# A minibinder on the helices of a DUF309 protein

The binder covers a mostly helical surface of a DUF309 domain-containing protein from Cyanophyceae, where hydrophobic side chains lie among histidines and charged residues beside a short loop. It is an 88-residue minibinder that meets this surface mainly with its β-strands.

Target sequence: MDTEIPEEFWQGIDQFNQSDFYACHDTLEAIWIEAPVLDKNFYQGILQIAVGLYHLGNHNWRGAVILMGEGLNRLSNYQPDYHGIDVEQLIDETSEFLGQVQQIGTDRVSQIVLIPTSSEGQIFLRPPIIQKVQSSA

Starting binder: RNYYIEYQDDKSVLFYMYFGGEEYQVLLMKFPKDRVEVYVKNQNTGETLLLTRPAEDLIEDLEEEYEDTLDDEFFDAAEDSIDYLMSQ

Predicted complex (target, then binder):
Amino acid sequence: MDTEIPEEFWQGIDQFNQSDFYACHDTLEAIWIEAPVLDKNFYQGILQIAVGLYHLGNHNWRGAVILMGEGLNRLSNYQPDYHGIDVEQLIDETSEFLGQVQQIGTDRVSQIVLIPTSSEGQIFLRPPIIQKVQSSA
Amino acid sequence: RNYYIEYQDDKSVLFYMYFGGEEYQVLLMKFPKDRVEVYVKNQNTGETLLLTRPAEDLIEDLEEEYEDTLDDEFFDAAEDSIDYLMSQ
């Protein structure tokens, strides 16, 4: 039993991978509202990771941790891949990233920078990237 | 009181509500364009709600979802949290 993803989904993925998490949230939310039941947790999982990263960029540590954690939970049943997304890789990278955010703690959240820039008093974190699975020839 | 605020700053309020033998995690966060995002999780069942609405409309949506499940203390806490966030 197969479901179809709308073309707008790939715009959401590109937005995510460009760290445009606000736009990614809006794109994926619109898709999620109309999604088949089988796909709702798939879209909501990615959506929650994006929104968590958005709030982390605004130094909202608790919002980031709670939403990313729940997003990971929602994606767990879509492993190893789903609709051309390497879900296992996304879960692994997001889990590692979330661990780093948790180690930093709320007191230092204002020092976090999600873009590759290094300066005194900054903590550089590389956000997760959503990868497509490779198609066989 | 049947709720307590775990954390509160200029961007978010996290409180826990205990009602009907169940615990609810309630997270409200500022979002652009005078919106507030609310995440509610029933810790006992795992059921969740995620909504992003203009701050002025959010309580009506929460009432539609929870008026038969939670009481006035929940809605008062949520409204106080929204008012706090919007004053920041």

All structures and binding effects here are a computer model's presumably reasonable guesses, not measurements. Each step makes one replacement in the template, the best binder so far, and is compared with it.

## Around the target's His55 and Arg62

What is the predicted effect of M29T on binding? Negligible, so the template stays. Met29, on binder strand 3, rests against the target's His55 and Leu67, while the shorter threonine reaches only His55. New contacts from binder Lys41 and Thr52 to target Glu70 and Glu29, respectively, may offset the loss.

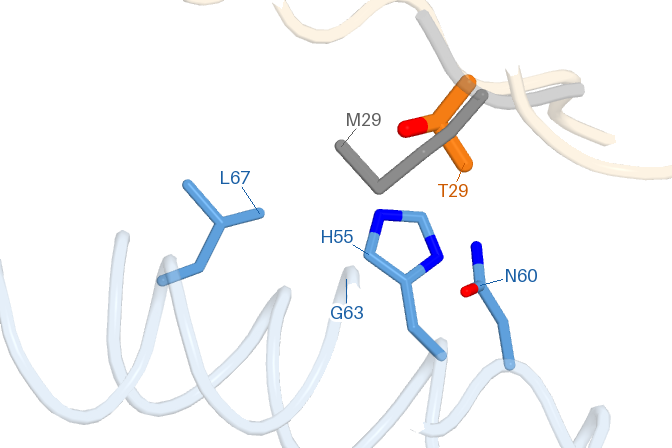
M29T is shown with the old side chain in gray, the new one in orange, and target His55, Asn60, Gly63 and Leu67 in blue. Here and below, any dashes link polar atoms that lie close in one sampled model; the text goes by what most predictions agree on, which may be fewer bonds.

Does Y7H reduce how well the binder holds the target? No, the predicted hold becomes firmer, and His7 enters the template. On strand 1, tyrosine lies against the target's Arg62. Histidine keeps that contact and adds a hydrogen bond, plausibly because an unprotonated ring nitrogen can accept one from arginine. Binder Lys11 also gains contact with target His59.

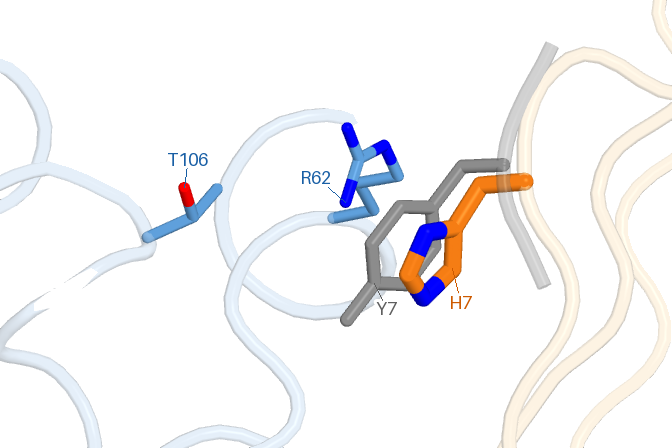
Y7H is shown with target Arg62 and Thr106.

Could E6W give the binder a tighter hold? No, the modelled hold is looser, and Glu6 stays. This strand 1 glutamate forms a salt bridge with the target's Arg62, which tryptophan only grazes. Giving up a charge pair for so little packing probably explains the decline.

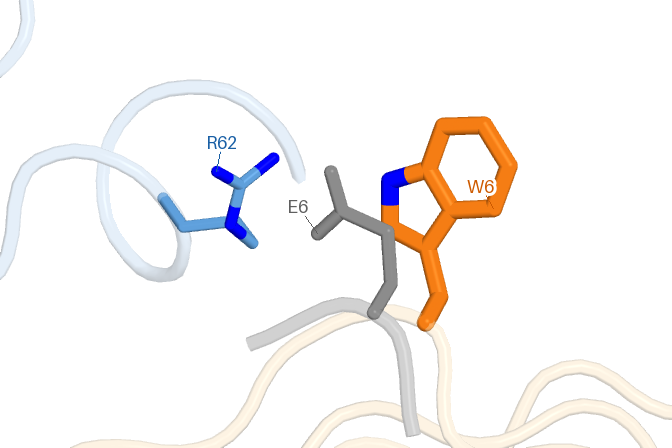
E6W is shown with target Arg62.

Would K11R strengthen the grip? No, it is predicted to weaken it, so Lys11 remains. From a binder loop, lysine touches the target's Asn58, His59 and Asn60. Arginine keeps the last two and hydrogen-bonds to the Asn58 backbone, while binder Leu50 loses target Gln48. The charge is unchanged, and these contacts offer no clear cause.

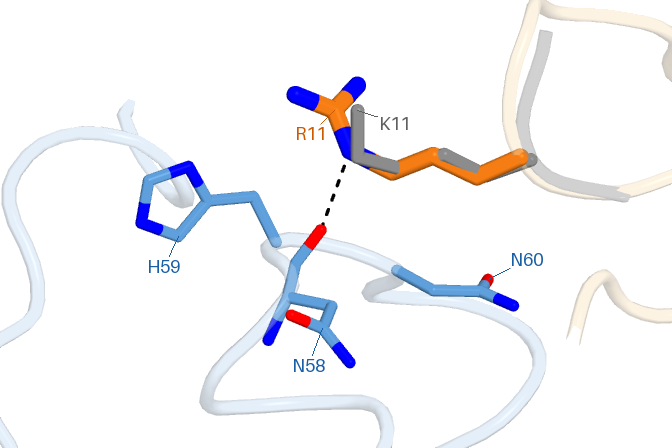
K11R is shown with target Asn58, His59 and Asn60.

Which way does affinity move with E37G? Sharply downward in the prediction, and Glu37 is kept. This strand 4 glutamate hydrogen-bonds to the target's His55, whereas glycine makes no lasting contact. The bond from binder His7 to target Arg62 is among other losses, suggesting that flexible glycine also loosens the sheet.

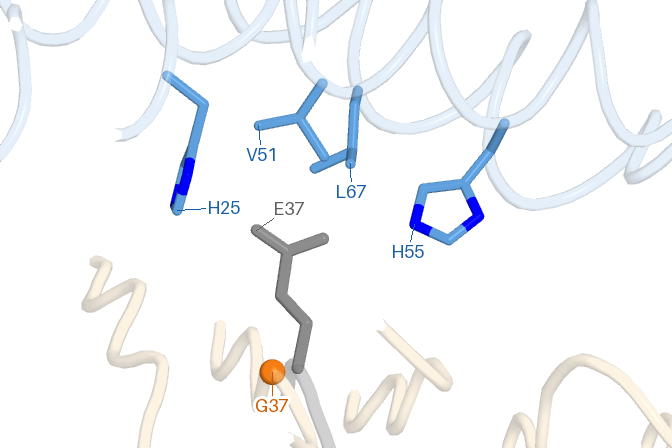
E37G is shown with target His25, Val51, His55 and Leu67.

## The patch around the target's Ile66

What does L14Y do to affinity? It lowers the computed affinity, and Leu14 stays. On strand 2, leucine sits against the target's Ile66. Tyrosine touches both Ile66 and the target's Arg62, so lost contact is not the explanation. A compact aliphatic side chain may simply fit better.

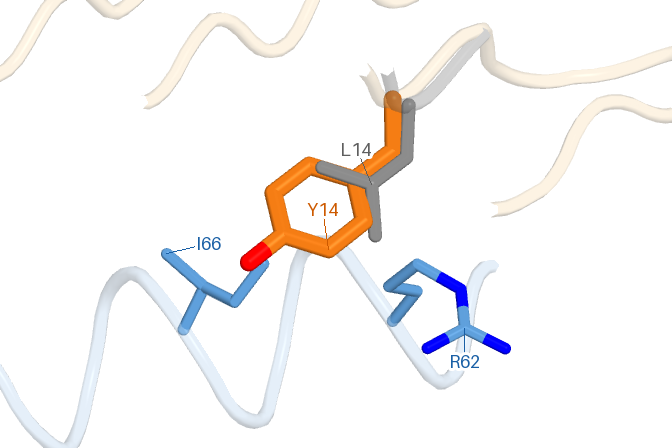
L14Y is shown with target Arg62 and Ile66.

What verdict describes the expected binding effect of L27M? Neutral, so the template keeps Leu27. This strand 3 leucine meets the target's Ile66, and methionine reaches both Ile66 and Gly63. The two side chains are hydrophobic and similar in volume, which probably lets either serve.

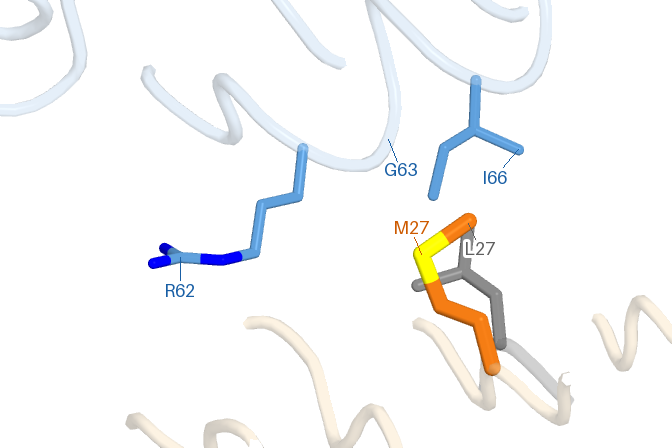
L27M is shown with target Arg62, Gly63 and Ile66.

Does L27W loosen the hold on the target? Yes, the predicted hold is greatly reduced, and the replacement is dropped. Leucine touches the target's Ile66, but the tryptophan variant cannot be placed reliably, so its contacts are unknown. Since methionine is tolerated, the rigid double ring may be too large.

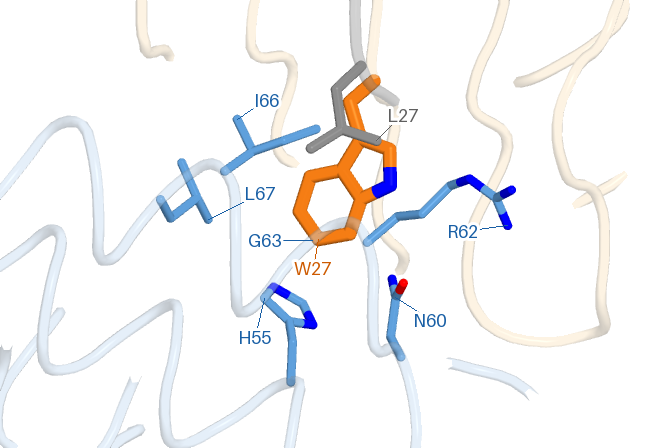
L27W is shown with nearby target residues, including Arg62, Gly63, Ile66 and Leu67.

Could Y39F tighten the hold? Yes, the modelled hold is tighter, and Phe39 joins the template. On strand 4, both rings lie against the target's Ile66, Leu67 and Glu70, but only tyrosine hydrogen-bonds to Glu70. That bond may not repay the cost of taking a hydroxyl out of water beside a hydrophobic patch.

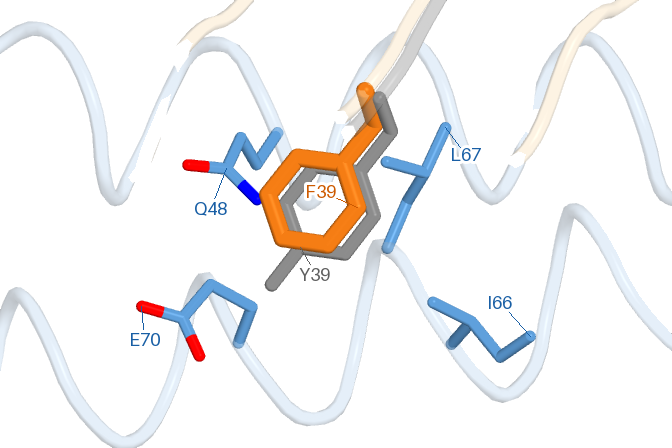
Y39F is shown with target Gln48, Ile66, Leu67 and Glu70.

Would Q25F make the grip stronger? No, the computed grip is far weaker, and Gln25 remains. This strand 3 glutamine touches the target's Ile66, and phenylalanine adds contact with Arg62. However, binder Lys11, Leu14 and Leu50 lose their packing against target Asn58, Ile66 and Gln48, respectively. The ring may make room for itself by shifting the binder.

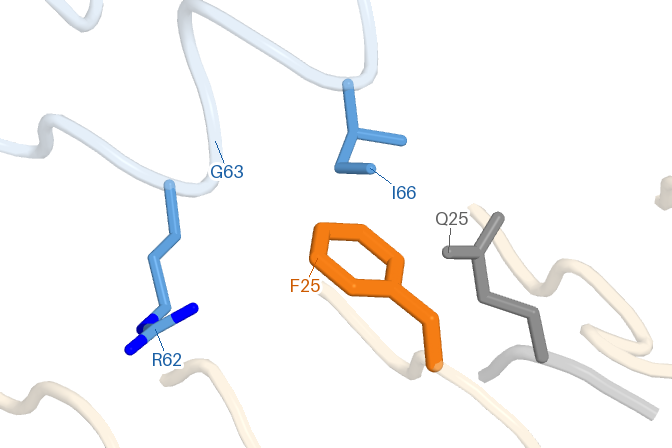
Q25F is shown with target Arg62, Gly63 and Ile66.

## Beside the target's Tyr22 and His25

In which direction does F31K move affinity? Downward, by prediction, so Phe31 stays. Its ring, on strand 3, nestles among the target's Tyr22, His25, Val51, Tyr54 and His55. Lysine trades packing against His25 for a hydrogen bond and loses Val51, while binder Pro32 parts from target Tyr54. This largely aromatic pocket seems to suit a ring better than a charged chain.

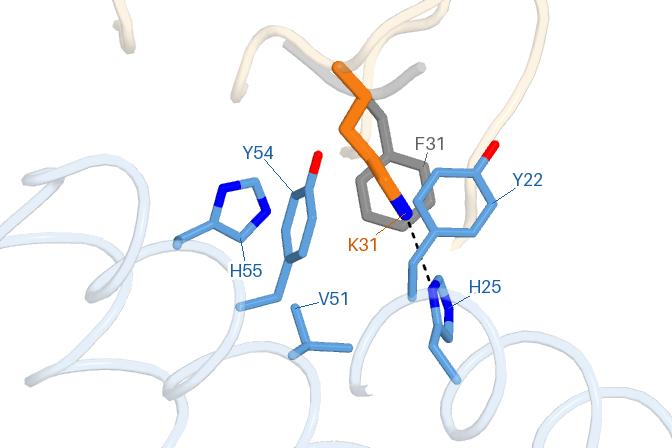
F31K is shown with target Tyr22, His25, Val51, Tyr54 and His55.

What happens to affinity with T52K? It is predicted to fall, and Thr52 is kept. On strand 5, threonine only brushes the target's His25 and Glu29. Lysine packs against and hydrogen-bonds to His25, and forms salt bridges with target Asp26 and Glu29. Changes elsewhere may outweigh these gains: binder Glu37 switches from target His55 to His25, and binder Glu6 and Pro32 lose their links to target Arg62 and Tyr54.

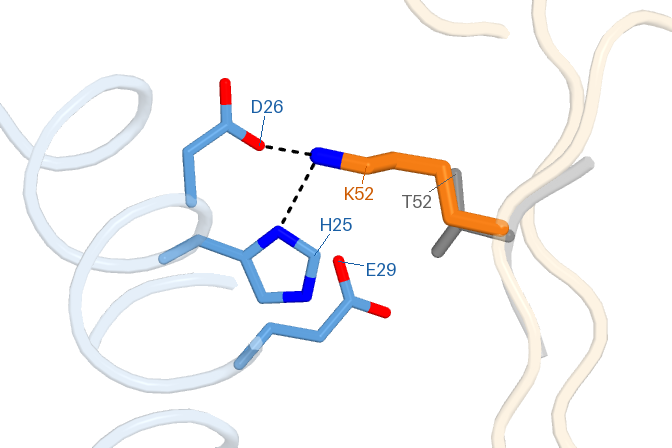
T52K is shown with target His25, Asp26 and Glu29.

How does predicted binding compare after R35A? Similar, and the template retains Arg35. This strand 4 arginine hydrogen-bonds to the target's Tyr22, while alanine has no persistent contact. The bond therefore appears dispensable.

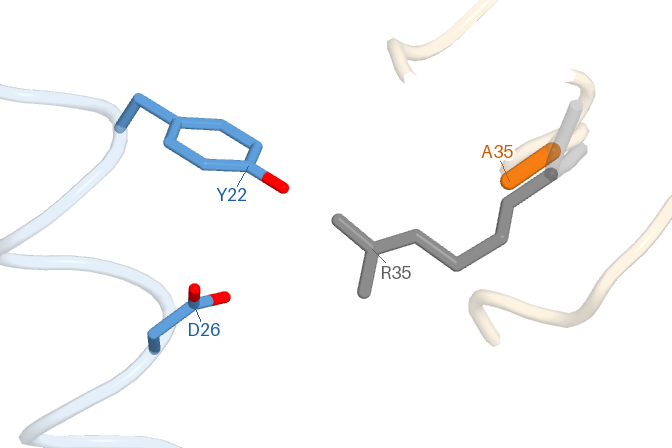
R35A is shown with target Tyr22 and Asp26.

## Polar contacts across the site

Does T48S reduce the binder's hold? No, the hold is expected to be firmer, and Ser48 passes into the template. On strand 5, threonine rests against the target's Glu70 and Arg74 and hydrogen-bonds to Arg74. Serine hydrogen-bonds to both and adds a backbone bond to Arg74, although binder Glu6 loses its salt bridge with target Arg62. Removing the methyl group may allow better bonding geometry.

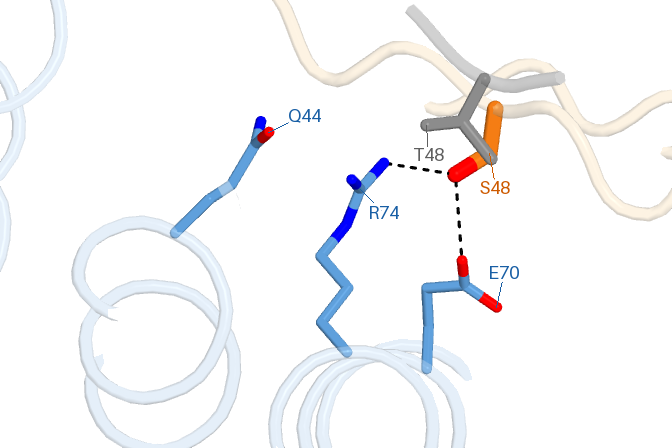
T48S is shown with target Gln44, Glu70 and Arg74.

Could R35V give a tighter hold? No, the predicted hold is much looser, so Arg35 stays. Valine gives up the hydrogen bond to the target's Tyr22 and finds no stable partner. Alanine does the same without harm on the earlier template, so the contacts do not explain this result.

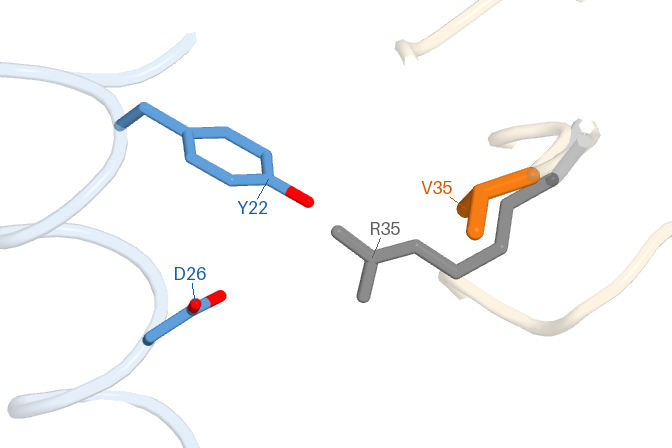
R35V is shown with target Tyr22 and Asp26.

Would H7W strengthen the grip? No, the modelled grip weakens greatly, and His7 remains. Tryptophan still lies against the target's Arg62 but loses the hydrogen bond, and a new bond from binder Ser12 to target Asn60 does not compensate. Tyrosine also lacks the Arg62 bond, suggesting that a small ring able to accept it suits this position.

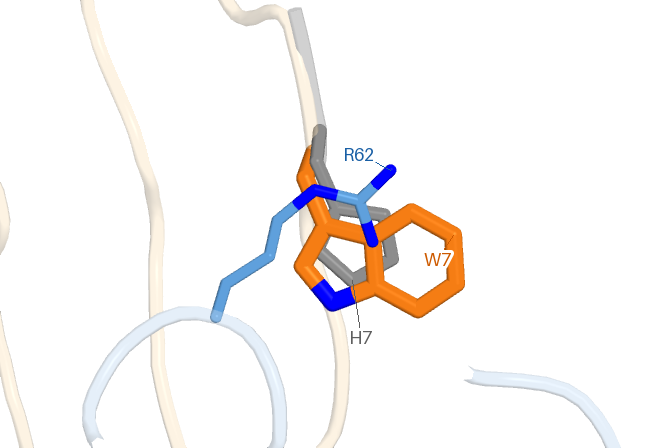
H7W is shown with target Arg62.

## The whole interface

The best design carries Y7H, Y39F and T48S. It is predicted to bind far better than the starting binder, and its interface is modelled with confidence.

Final binder: RNYYIEHQDDKSVLFYMYFGGEEYQVLLMKFPKDRVEVFVKNQNTGESLLLTRPAEDLIEDLEEEYEDTLDDEFFDAAEDSIDYLMSQ

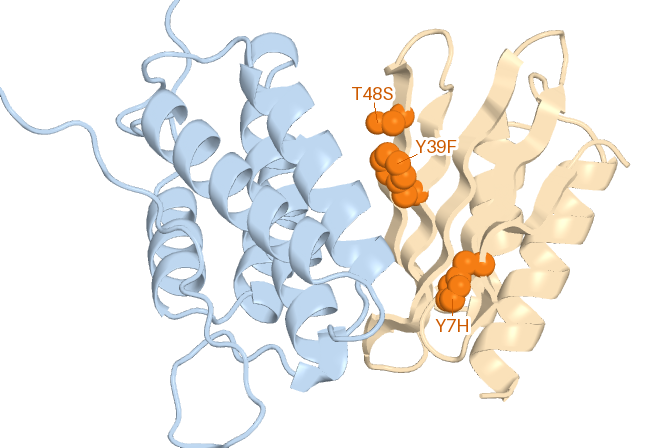
The final complex is shown with the target in pale blue, the binder in pale orange, and side chains that differ from the start as orange spheres.

What does this target want from a binder? The predictions favor hydrophobic packing in two places. Binder Phe31 fills the target's aromatic pocket, while binder Phe39, Leu14 and a leucine or methionine at position 27 cover the target's Ile66. Around these they favor well-placed polar side chains on the binder: His7 for target Arg62, Glu37 for target His55, and Ser48 for target Glu70 and Arg74. Binder Glu6, Lys11, Gln25 and Thr52 each fare better than the one alternative tried. Position 29 tolerates threonine, and position 35 tolerates alanine but not valine.

The predictions disfavor large aromatic side chains at binder positions 6, 7, 14, 25 and 27, glycine at 37, and lysine at 31 or 52. Added contacts alone do not make a better design here, and the preferred side chains appear to be those that fit with little disturbance to the rest of the interface.